# Side-chain choices for a nanobody against a type-4 uracil-DNA glycosylase

The target is a bacterial type-4 uracil-DNA glycosylase: MLDAKVYSEFKTALAESNCTNCALSSSRRHIVVDRGSVDAKVLMIGEAPGENEDIQAKAFVGRAGQLLDEMMRGLGFDTNRESLIANVVKCRPPENRSPKQEEVDACLPFLKKQIALLKPKVILLLGAVALKHVIKDRGQFSMEKEVGQFFEHPDFPDVKFMVLYHPAFILRDPRKKPVMEEHLKRFKDYWDKNRSF

The starting binder is a 119-residue nanobody: EVQLVESGGGLVQPGGSLRLSCAASGFEFDGFYMSWVRQAPGKGLEWVATIFADGFITDYVDSVKGRFTISRDNAKKSLYLQMNSLRAEDTAVYYCAKFNYFKGSFDSRGQGTLVTVSS

The two are predicted to dock like this:
């Protein structure tokens, strides 16, 4: 898996593995690697698979994923054709709990391999867990201060990052939807100007 | 069995303070995001605040920012809401809720505790 040179080989090897690197192996139905296009240069990273993702073996197919797709389509961005979507952990935590630190640490090498093989130009970090675990040197932070801002990091040369609210938080408080739509529009405007990469 | 028991509500004058508590049992409390939600008379449920499982990240509805503080004690399996500078519009039944991050909704809540802000 980690020695794969092509994303499709990595995806097939991981999806067909019986990975037992963490305790989530005992409760998952499927290893949920991603959703979308392997040729895309926009990568979106969330927290973990939920029930619908676990059943379908596809990232972001539940209500939060459907909301994300709706907002992006409203901007003329097709998440299945123009992006790849993944999570920090690839297996559903039991009883819909958050993944534990040791589960994230065991699974994170797969996410780093996905980034290395996809070579994205833009990474959208969906929520605080994605930010915390992908950008480990940020320390304590406030999501209100982090969302909607482009930034770069030396560990990921040539990658432009933006932190967004996770769509699950928009479902919880729909009054934040206009804020997320503004941030997604900011991303789309950037992408339209720079997608010739 | 998941149980969430709220307490600490009461009658308070505008500008006053209250501290709500929630005792949790029947689940791995430190593995879940926890929230306070409220229901004003004749209104639907409104999300108030969320605290992440490890307690380091909090989020608030705009109307309570700077006045309310959510906290947790994972060793005691307890959730708290410190409410300062209370306003008449904060009058509601307050519920402790187990937040389902993956669904964007609440799996369980208690019976609630009434907060009335009135002269």
């Amino acid at each position: 898996m980690l020695d794969a040179k092509v994303y499709s080989e990595f995806k097939t090897a991981l999806a067909e593995s019986n990975c037992t690197n963490c305790a989530l192996s005992s409760s998952r139905r499927h290893i949920v690697v991603d959703r979308g296009s392997v040729d895309a240069k926009v990568l979106m990273i969330g927290e973990a698979p939920g029930e619908n993702e676990d059943i379908q073996a596809k990232a972001f197919v539940g209500r939060a994923g459907q909301l994300l797709d709706e907002m992006m389509r409203g901007l003329g961005f097709d998440t299945n054709r123009e992006s790849l979507i993944a999570n920090v952990v690839k297996c559903r935590p039991p009883e819909n709990r958050s993944p534990k630190q040791e589960e994230v640490d065991a699974c994170l090498p797969f996410l780093k391999k996905q980034i290395a093989l996809l070579k994205p130009k833009v990474i959208l970090l969906l929520g605080a867990v994605a930010l915390k675990h992908v950008i480990k040197d940020r320390g304590q932070f406030s999501m209100e201060k982090e969302v909607g801002q482009f930034f770069e990091h030396p560990d990921f040369p040539d990658v432009k990052f933006m932190v967004l609210y996770h769509p699950a938080f928009i479902l919880r408080d729909p009054r934040k939807k206009p804020v997320m739509e503004e941030h997604l529009k900011r991303f789309k405007d950037y992408w339209d100007k720079n997608r010739s990469f | 069995e998941v149980q969430l028991v709220e307490s600490g509500g009461g009658l308070v004058q505008p500008g006053g303070s209250l501290r709500l508590s929630c005792a949790a049992s029947g689940f791995e409390f430190d593995g879940f995001y926890m929230s306070w939600v409220r229901q004003a008379p004749g209104k639907g449920l409104e999300w108030v605040a969320t605290i992440f499982a490890d307690g380091f990240i909090t989020d608030y509805v705009d109307s309570v920012k700077g006045r309310f503080t959510i906290s947790r004690d994972n060793a005691k399996k307890s959730l708290y809401l410190q409410m300062n500078s209370l306003r008449a519009e904060d009058t509601a039944v307050y519920y402790c809720a187990k937040f389902n991050y993956f669904k964007g909704s609440f799996d369980s809540r208690g019976q609630g505790t009434l907060v009335t802000v009135s002269s």

Residues are numbered sequentially along each chain, not by an antibody scheme. The site on the target includes a helical stretch bearing A168, F169, R172, R175 and K176, a patch formed by A128, V129, K132 and F141, and two segments running from E47 to E53 and from E95 to K100.

All structures and binding changes here are computed predictions, and none is confirmed by measurement. Each candidate is made from and compared with the reference, the best design so far, which is initially the starting nanobody.

## The CDR2 contact with target K132

Binder D54, in CDR2, forms a salt bridge with target K132. Briefly, what does D54I do to binding?

It is predicted to impair it, and the reference stays. The candidate has no reliable pose, so its contacts cannot be read. Isoleucine cannot pair with a lysine's charge, which makes the missing salt bridge a plausible cause.

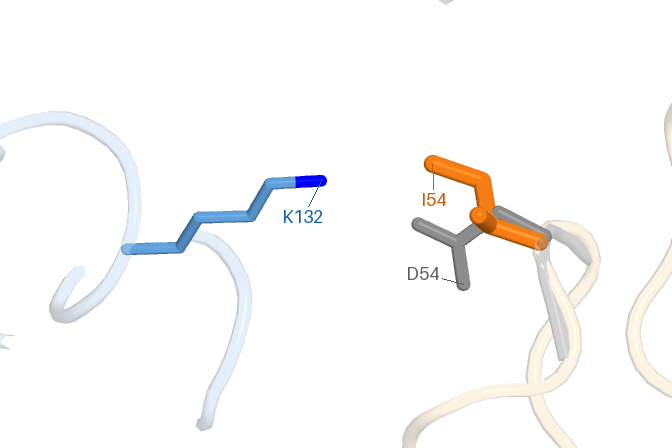
D54I is laid onto the reference pose beside target K132, with the old side chain gray, the new one orange and the target residue blue. In every panel, a dashed line is a polar contact in that particular model; the text counts only contacts that most of the models share.

## CDR3 beside target R172 and the loops

Binder F106, in CDR3, only grazes target R172. Would you expect F106Y to loosen the nanobody's hold?

Yes, the predicted hold loosens, and F106 is kept. The complex cannot be modelled with confidence. The added hydroxyl may be hard to accommodate, but so faint an original contact explains little.

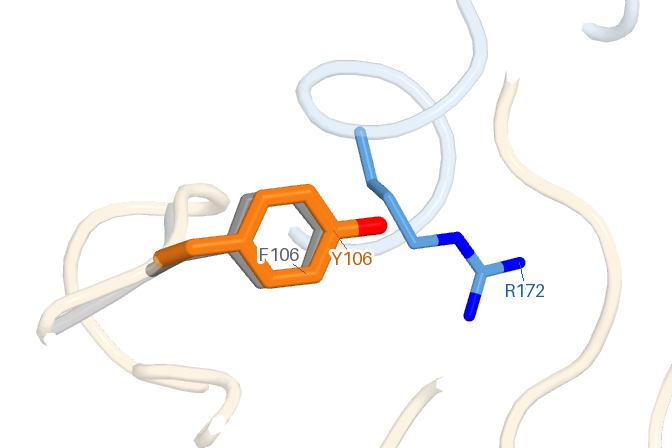
F106Y is shown with target R172.

Binder F102, also in CDR3, rests against target A48, P49, G50 and N96. What is the effect of F102L on binding?

Negative, by prediction, so the reference is unchanged. No dependable pose emerges. Leucine may give up the ring's broad contact while offering these loops no polar interaction in return.

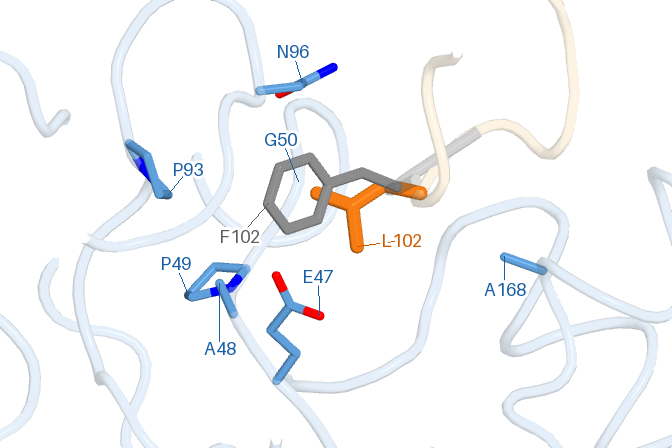
F102L is shown among target residues including A48, P49, G50 and N96.

The substitution F102D replaces the same ring, lying against target A48, P49, G50 and N96, with a short acidic side chain. In brief, how does binding respond?

Predicted binding improves greatly, and this candidate becomes the reference. D102 still touches target G50 and N96, and it hydrogen bonds to N96 and to the backbone of target E51. These bonds, which neither phenylalanine nor leucine can make with its side chain, probably outweigh repulsion from the nearby carboxylates of target E51 and E53.

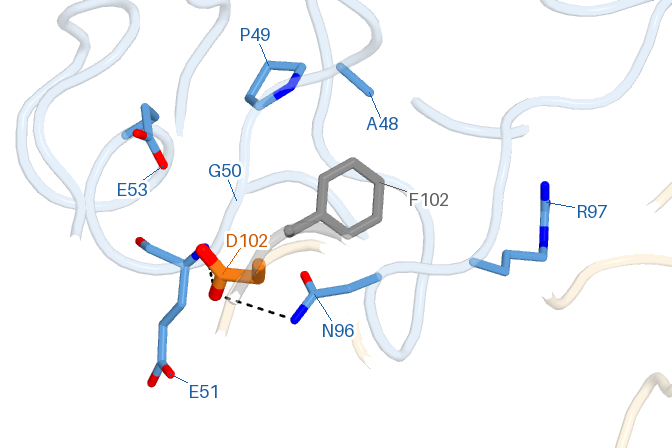
F102D is shown among target residues including G50, E51, E53 and N96.

## CDR1 along target E95 and R97

Binder F32, in CDR1, lies against target E95 and R97. Would you expect F32Y to weaken the interaction?

Yes, it weakens in the model, and F32 stays. Y32 keeps the contact with target R97 and hydrogen bonds to E95. Meanwhile, binder Y101 leaves target E47, H166 and A168 and meets N96 instead. The new hydrogen bond seems to come at the price of better packing elsewhere.

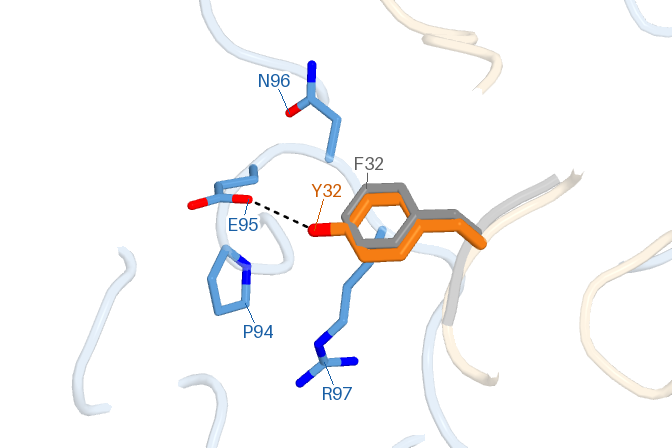
F32Y is shown with target P94, E95, N96 and R97.

## CDR2 and CDR3 around target F169

Binder D59, in CDR2, touches target F169 and forms salt bridges with R172 and K176. What is the effect of D59M?

Negative, and by a large predicted margin, so D59 remains. The candidate cannot be placed reliably on the target. Methionine could offer nonpolar contact, but that probably cannot replace an acid paired with basic side chains.

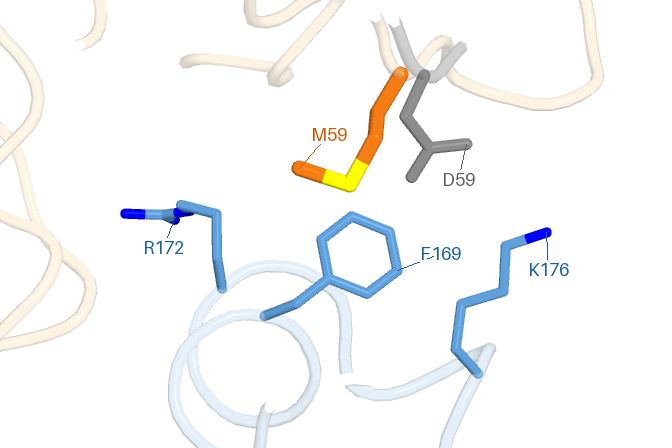
D59M is shown with target F169, R172 and K176.

Binder Y101, in CDR3, sits against target E47, H166 and A168. Briefly, what does Y101L mean for binding?

It brings a large predicted improvement and joins F102D in the reference. L101 keeps those partners and adds target F169, while binder Y33 gains packing against target E47. A compact, branched hydrocarbon probably fits this spot better than the longer phenol does.

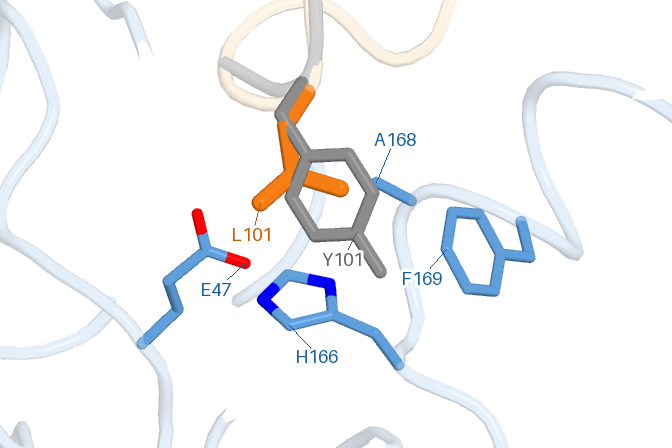
Y101L is shown with target E47, H166, A168 and F169.

Binder F52, in CDR2, covers target A128, V129 and F169. Would you expect F52N to loosen the hold?

No, the computed hold tightens, and F52N is carried forward with Y101L/F102D. N52 touches only target V129, but binder F56 now meets target F141. Binder Y33 loses its packing against target E47, and binder K65 its salt bridge with target E144. The smaller residue may let CDR2 settle more favorably, though the contacts alone do not establish why.

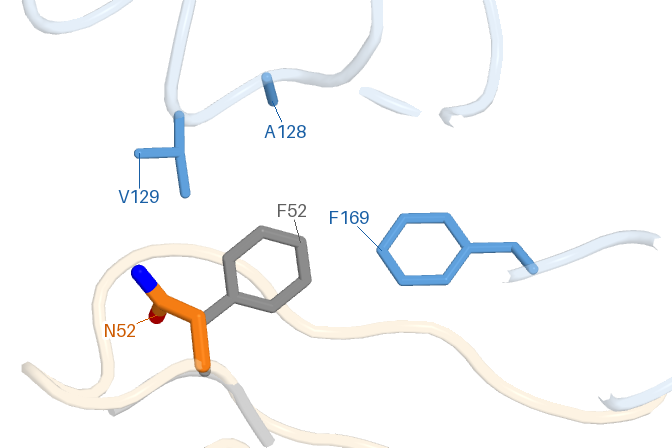
F52N is shown with target A128, V129 and F169.

## The basic patch at target R172 and K176

Binder F99, in CDR3, nestles against target A168, F169 and R172. What verdict describes the effect of F99E?

Negative, according to the prediction, and F99 is retained. E99 forms a salt bridge with target R172 but no longer contacts A168 or F169. Binder D59 loses its own bridge to that arginine, and binder F56 and L101 part from target F141 and E47, respectively. The new charge pair apparently fails to repay the lost packing.

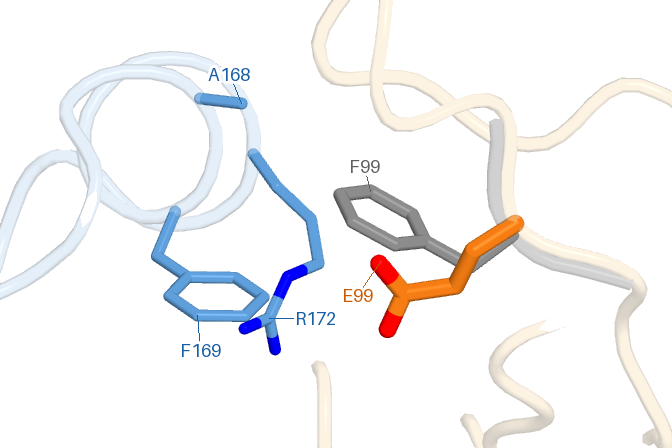
F99E is shown with target A168, F169 and R172.

In the current reference, binder F106 leans on target R172. In short, what does F106R do to binding?

It is predicted to impair it severely, and the reference stands. There is no trustworthy pose to inspect. A positive charge beside the target's arginine is probably repulsive, and the earlier tyrosine result suggests that this position prefers a plain nonpolar ring.

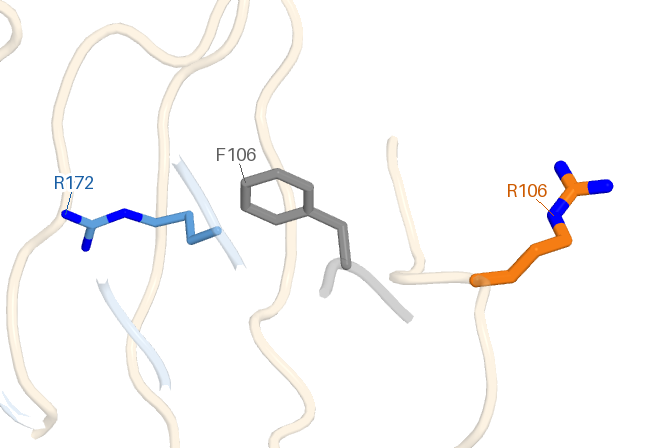
F106R is laid onto the reference pose beside target R172.

Binder D59 now bridges to target R172 and K176 while lying near the like charge of target E144. Would you expect D59N to loosen the grip?

Yes, the modelled grip loosens, so the aspartate stays. N59 makes no salt bridge and only brushes target M143 and Y165. Binder T50 gains contact with target F169, but both it and binder G104 lose hydrogen bonds to target R172. Since asparagine nearly matches aspartate in shape, the charge is probably what matters.

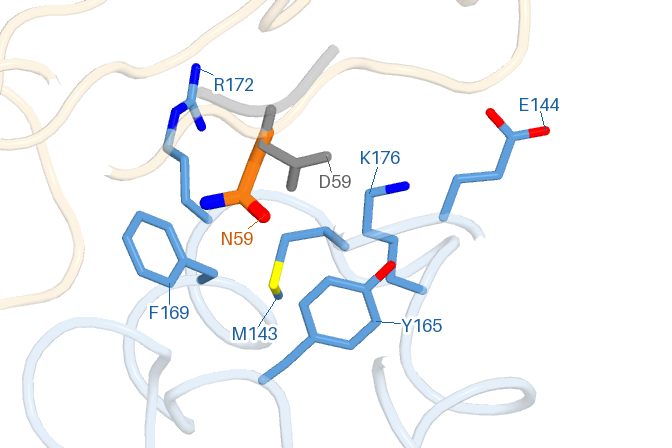
D59N is shown among target residues including M143, Y165, R172 and K176.

## CDR3 at target H166 and the edge of CDR2

Binder L101 contacts target E47, H166, A168 and F169. What is the effect of L101I?

Neutral: predicted binding is about the same, and the reference keeps leucine. I101 retains only target H166 and F169, while the backbone of binder K103 gains a hydrogen bond to target R63. These changes may offset each other, leaving either aliphatic isomer suitable.

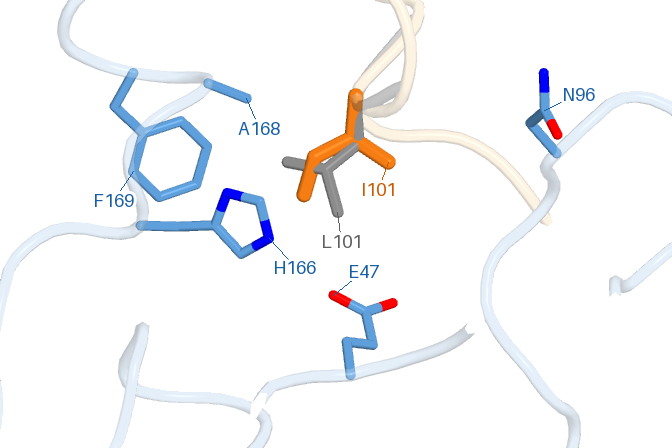
L101I is shown with target E47, N96, H166, A168 and F169.

Binder T58, in CDR2, has no persistent contact with the target. Briefly, how does T58Y affect binding?

It has essentially no predicted effect and is not carried forward. Y58 just skims target Q140 and M143, probably too lightly to matter. Binder D59 loses its bridge to target R172, which suggests that this bridge alone does not account for the aspartate's value.

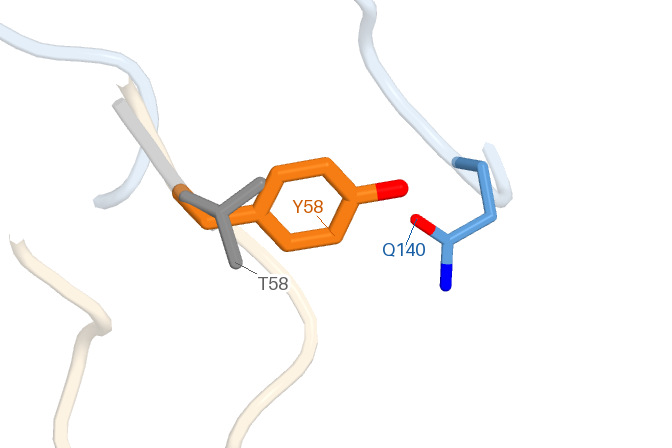
T58Y is shown with target Q140.

## Side chains facing target F169 and R172

Binder Y33, in CDR1, hydrogen bonds to target E47 and rests on F169. Would you expect Y33R to loosen the hold?

Yes, the predicted hold is far looser, and Y33 is kept. R33 forms a salt bridge with target E47 and a hydrogen bond to S98, but it lies near the positive target R172. The pose shifts, breaking binder T50's hydrogen bond to that arginine and separating binder W47 and N52 from target K176 and V129, respectively. Repulsion and the loss of the ring may both contribute.

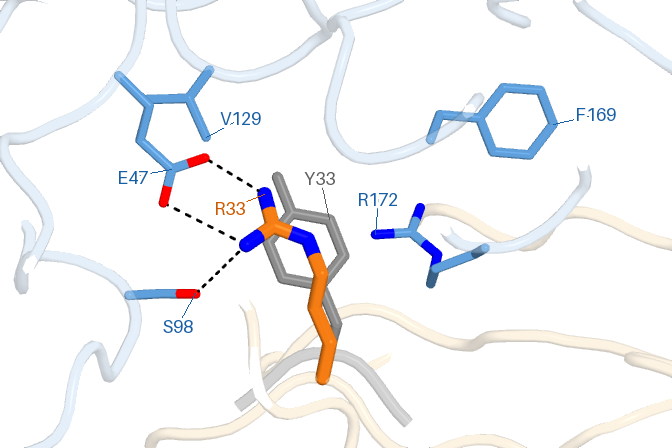
Y33R is shown with target E47, S98, V129, F169 and R172.

The substitution D59K reverses the charge of binder D59, which pairs with target R172 and K176 near E144. What is its effect?

Negative, with a large predicted loss, and the reference is unchanged. K59 touches target F169 but forms no salt bridge. Binder D62 and K65 gain bridges to target K176 and E144, respectively. However, binder E46 and W47 lose packing against target R175 and K176, and binder T50 loses its bond to target R172. As with methionine and asparagine, removing the acid seems costly, and a positive charge may add repulsion.

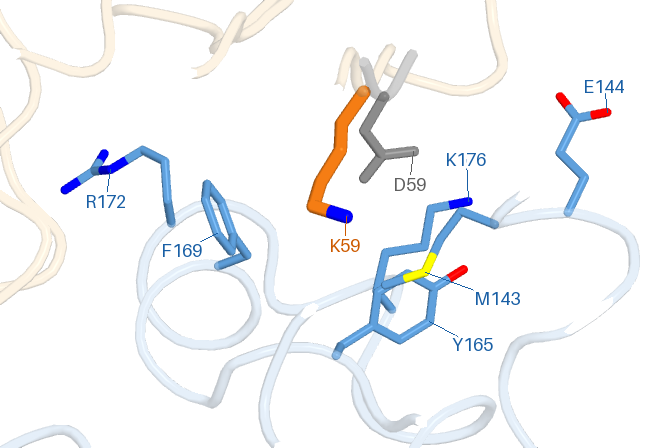
D59K is shown among target residues including E144, F169, R172 and K176.

The ring of binder F99 lies against target A168, F169 and R172, and F99Y adds a hydroxyl to it. Briefly, what happens to binding?

Computed binding falls sharply, so F99 stays. Y99 hydrogen bonds to the backbone of target A168 and still touches R172, but not F169. Binder G104 loses its backbone hydrogen bond with target R172, and binder L101 loses contact with target E47. Making room for the hydroxyl probably displaces CDR3, and, as with glutamate, a polar contact comes at the expense of nonpolar packing.

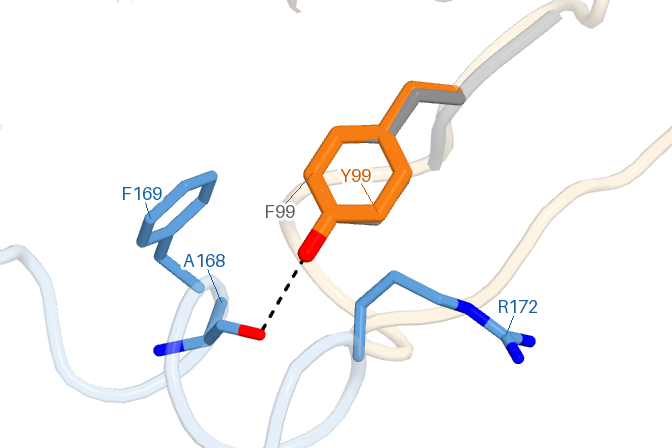
F99Y is shown with target A168, F169 and R172.

## What this target wants from a binder

The best design carries F52N/Y101L/F102D and is predicted to bind far better than the start, with a confidently modelled interface.

Its sequence is: EVQLVESGGGLVQPGGSLRLSCAASGFEFDGFYMSWVRQAPGKGLEWVATINADGFITDYVDSVKGRFTISRDNAKKSLYLQMNSLRAEDTAVYYCAKFNLDKGSFDSRGQGTLVTVSS

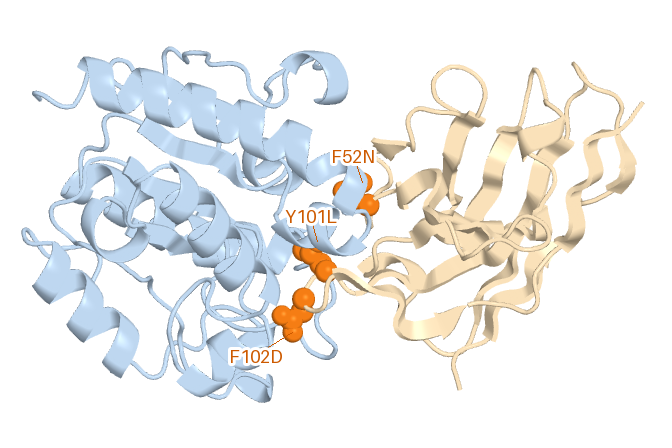
The whole complex is shown with the target pale blue, the binder pale orange and the side chains of F52N/Y101L/F102D as orange spheres.

The predictions favor close packing around target F169, supplied by binder Y33, an unmodified phenyl ring at 99, and leucine or isoleucine at 101. Beside target R172 and K176 they favor aspartate at binder position 59, with F106 against the arginine and hydrogen bonds to it from binder T50 and G104.

Elsewhere on the binder, they favor aspartate at 102 for hydrogen bonding to target N96 and the E51 backbone, aspartate at 54 opposite target K132, phenylalanine at 32, and asparagine over phenylalanine at 52. Position 58 tolerates tyrosine without predicted benefit.

They disfavor positive charge at binder positions 33, 59 and 106, loss of the acids at 54 and 59, and hydroxyls added to the rings at 32, 99 and 106. A new hydrogen bond or salt bridge has to be weighed against the packing it displaces.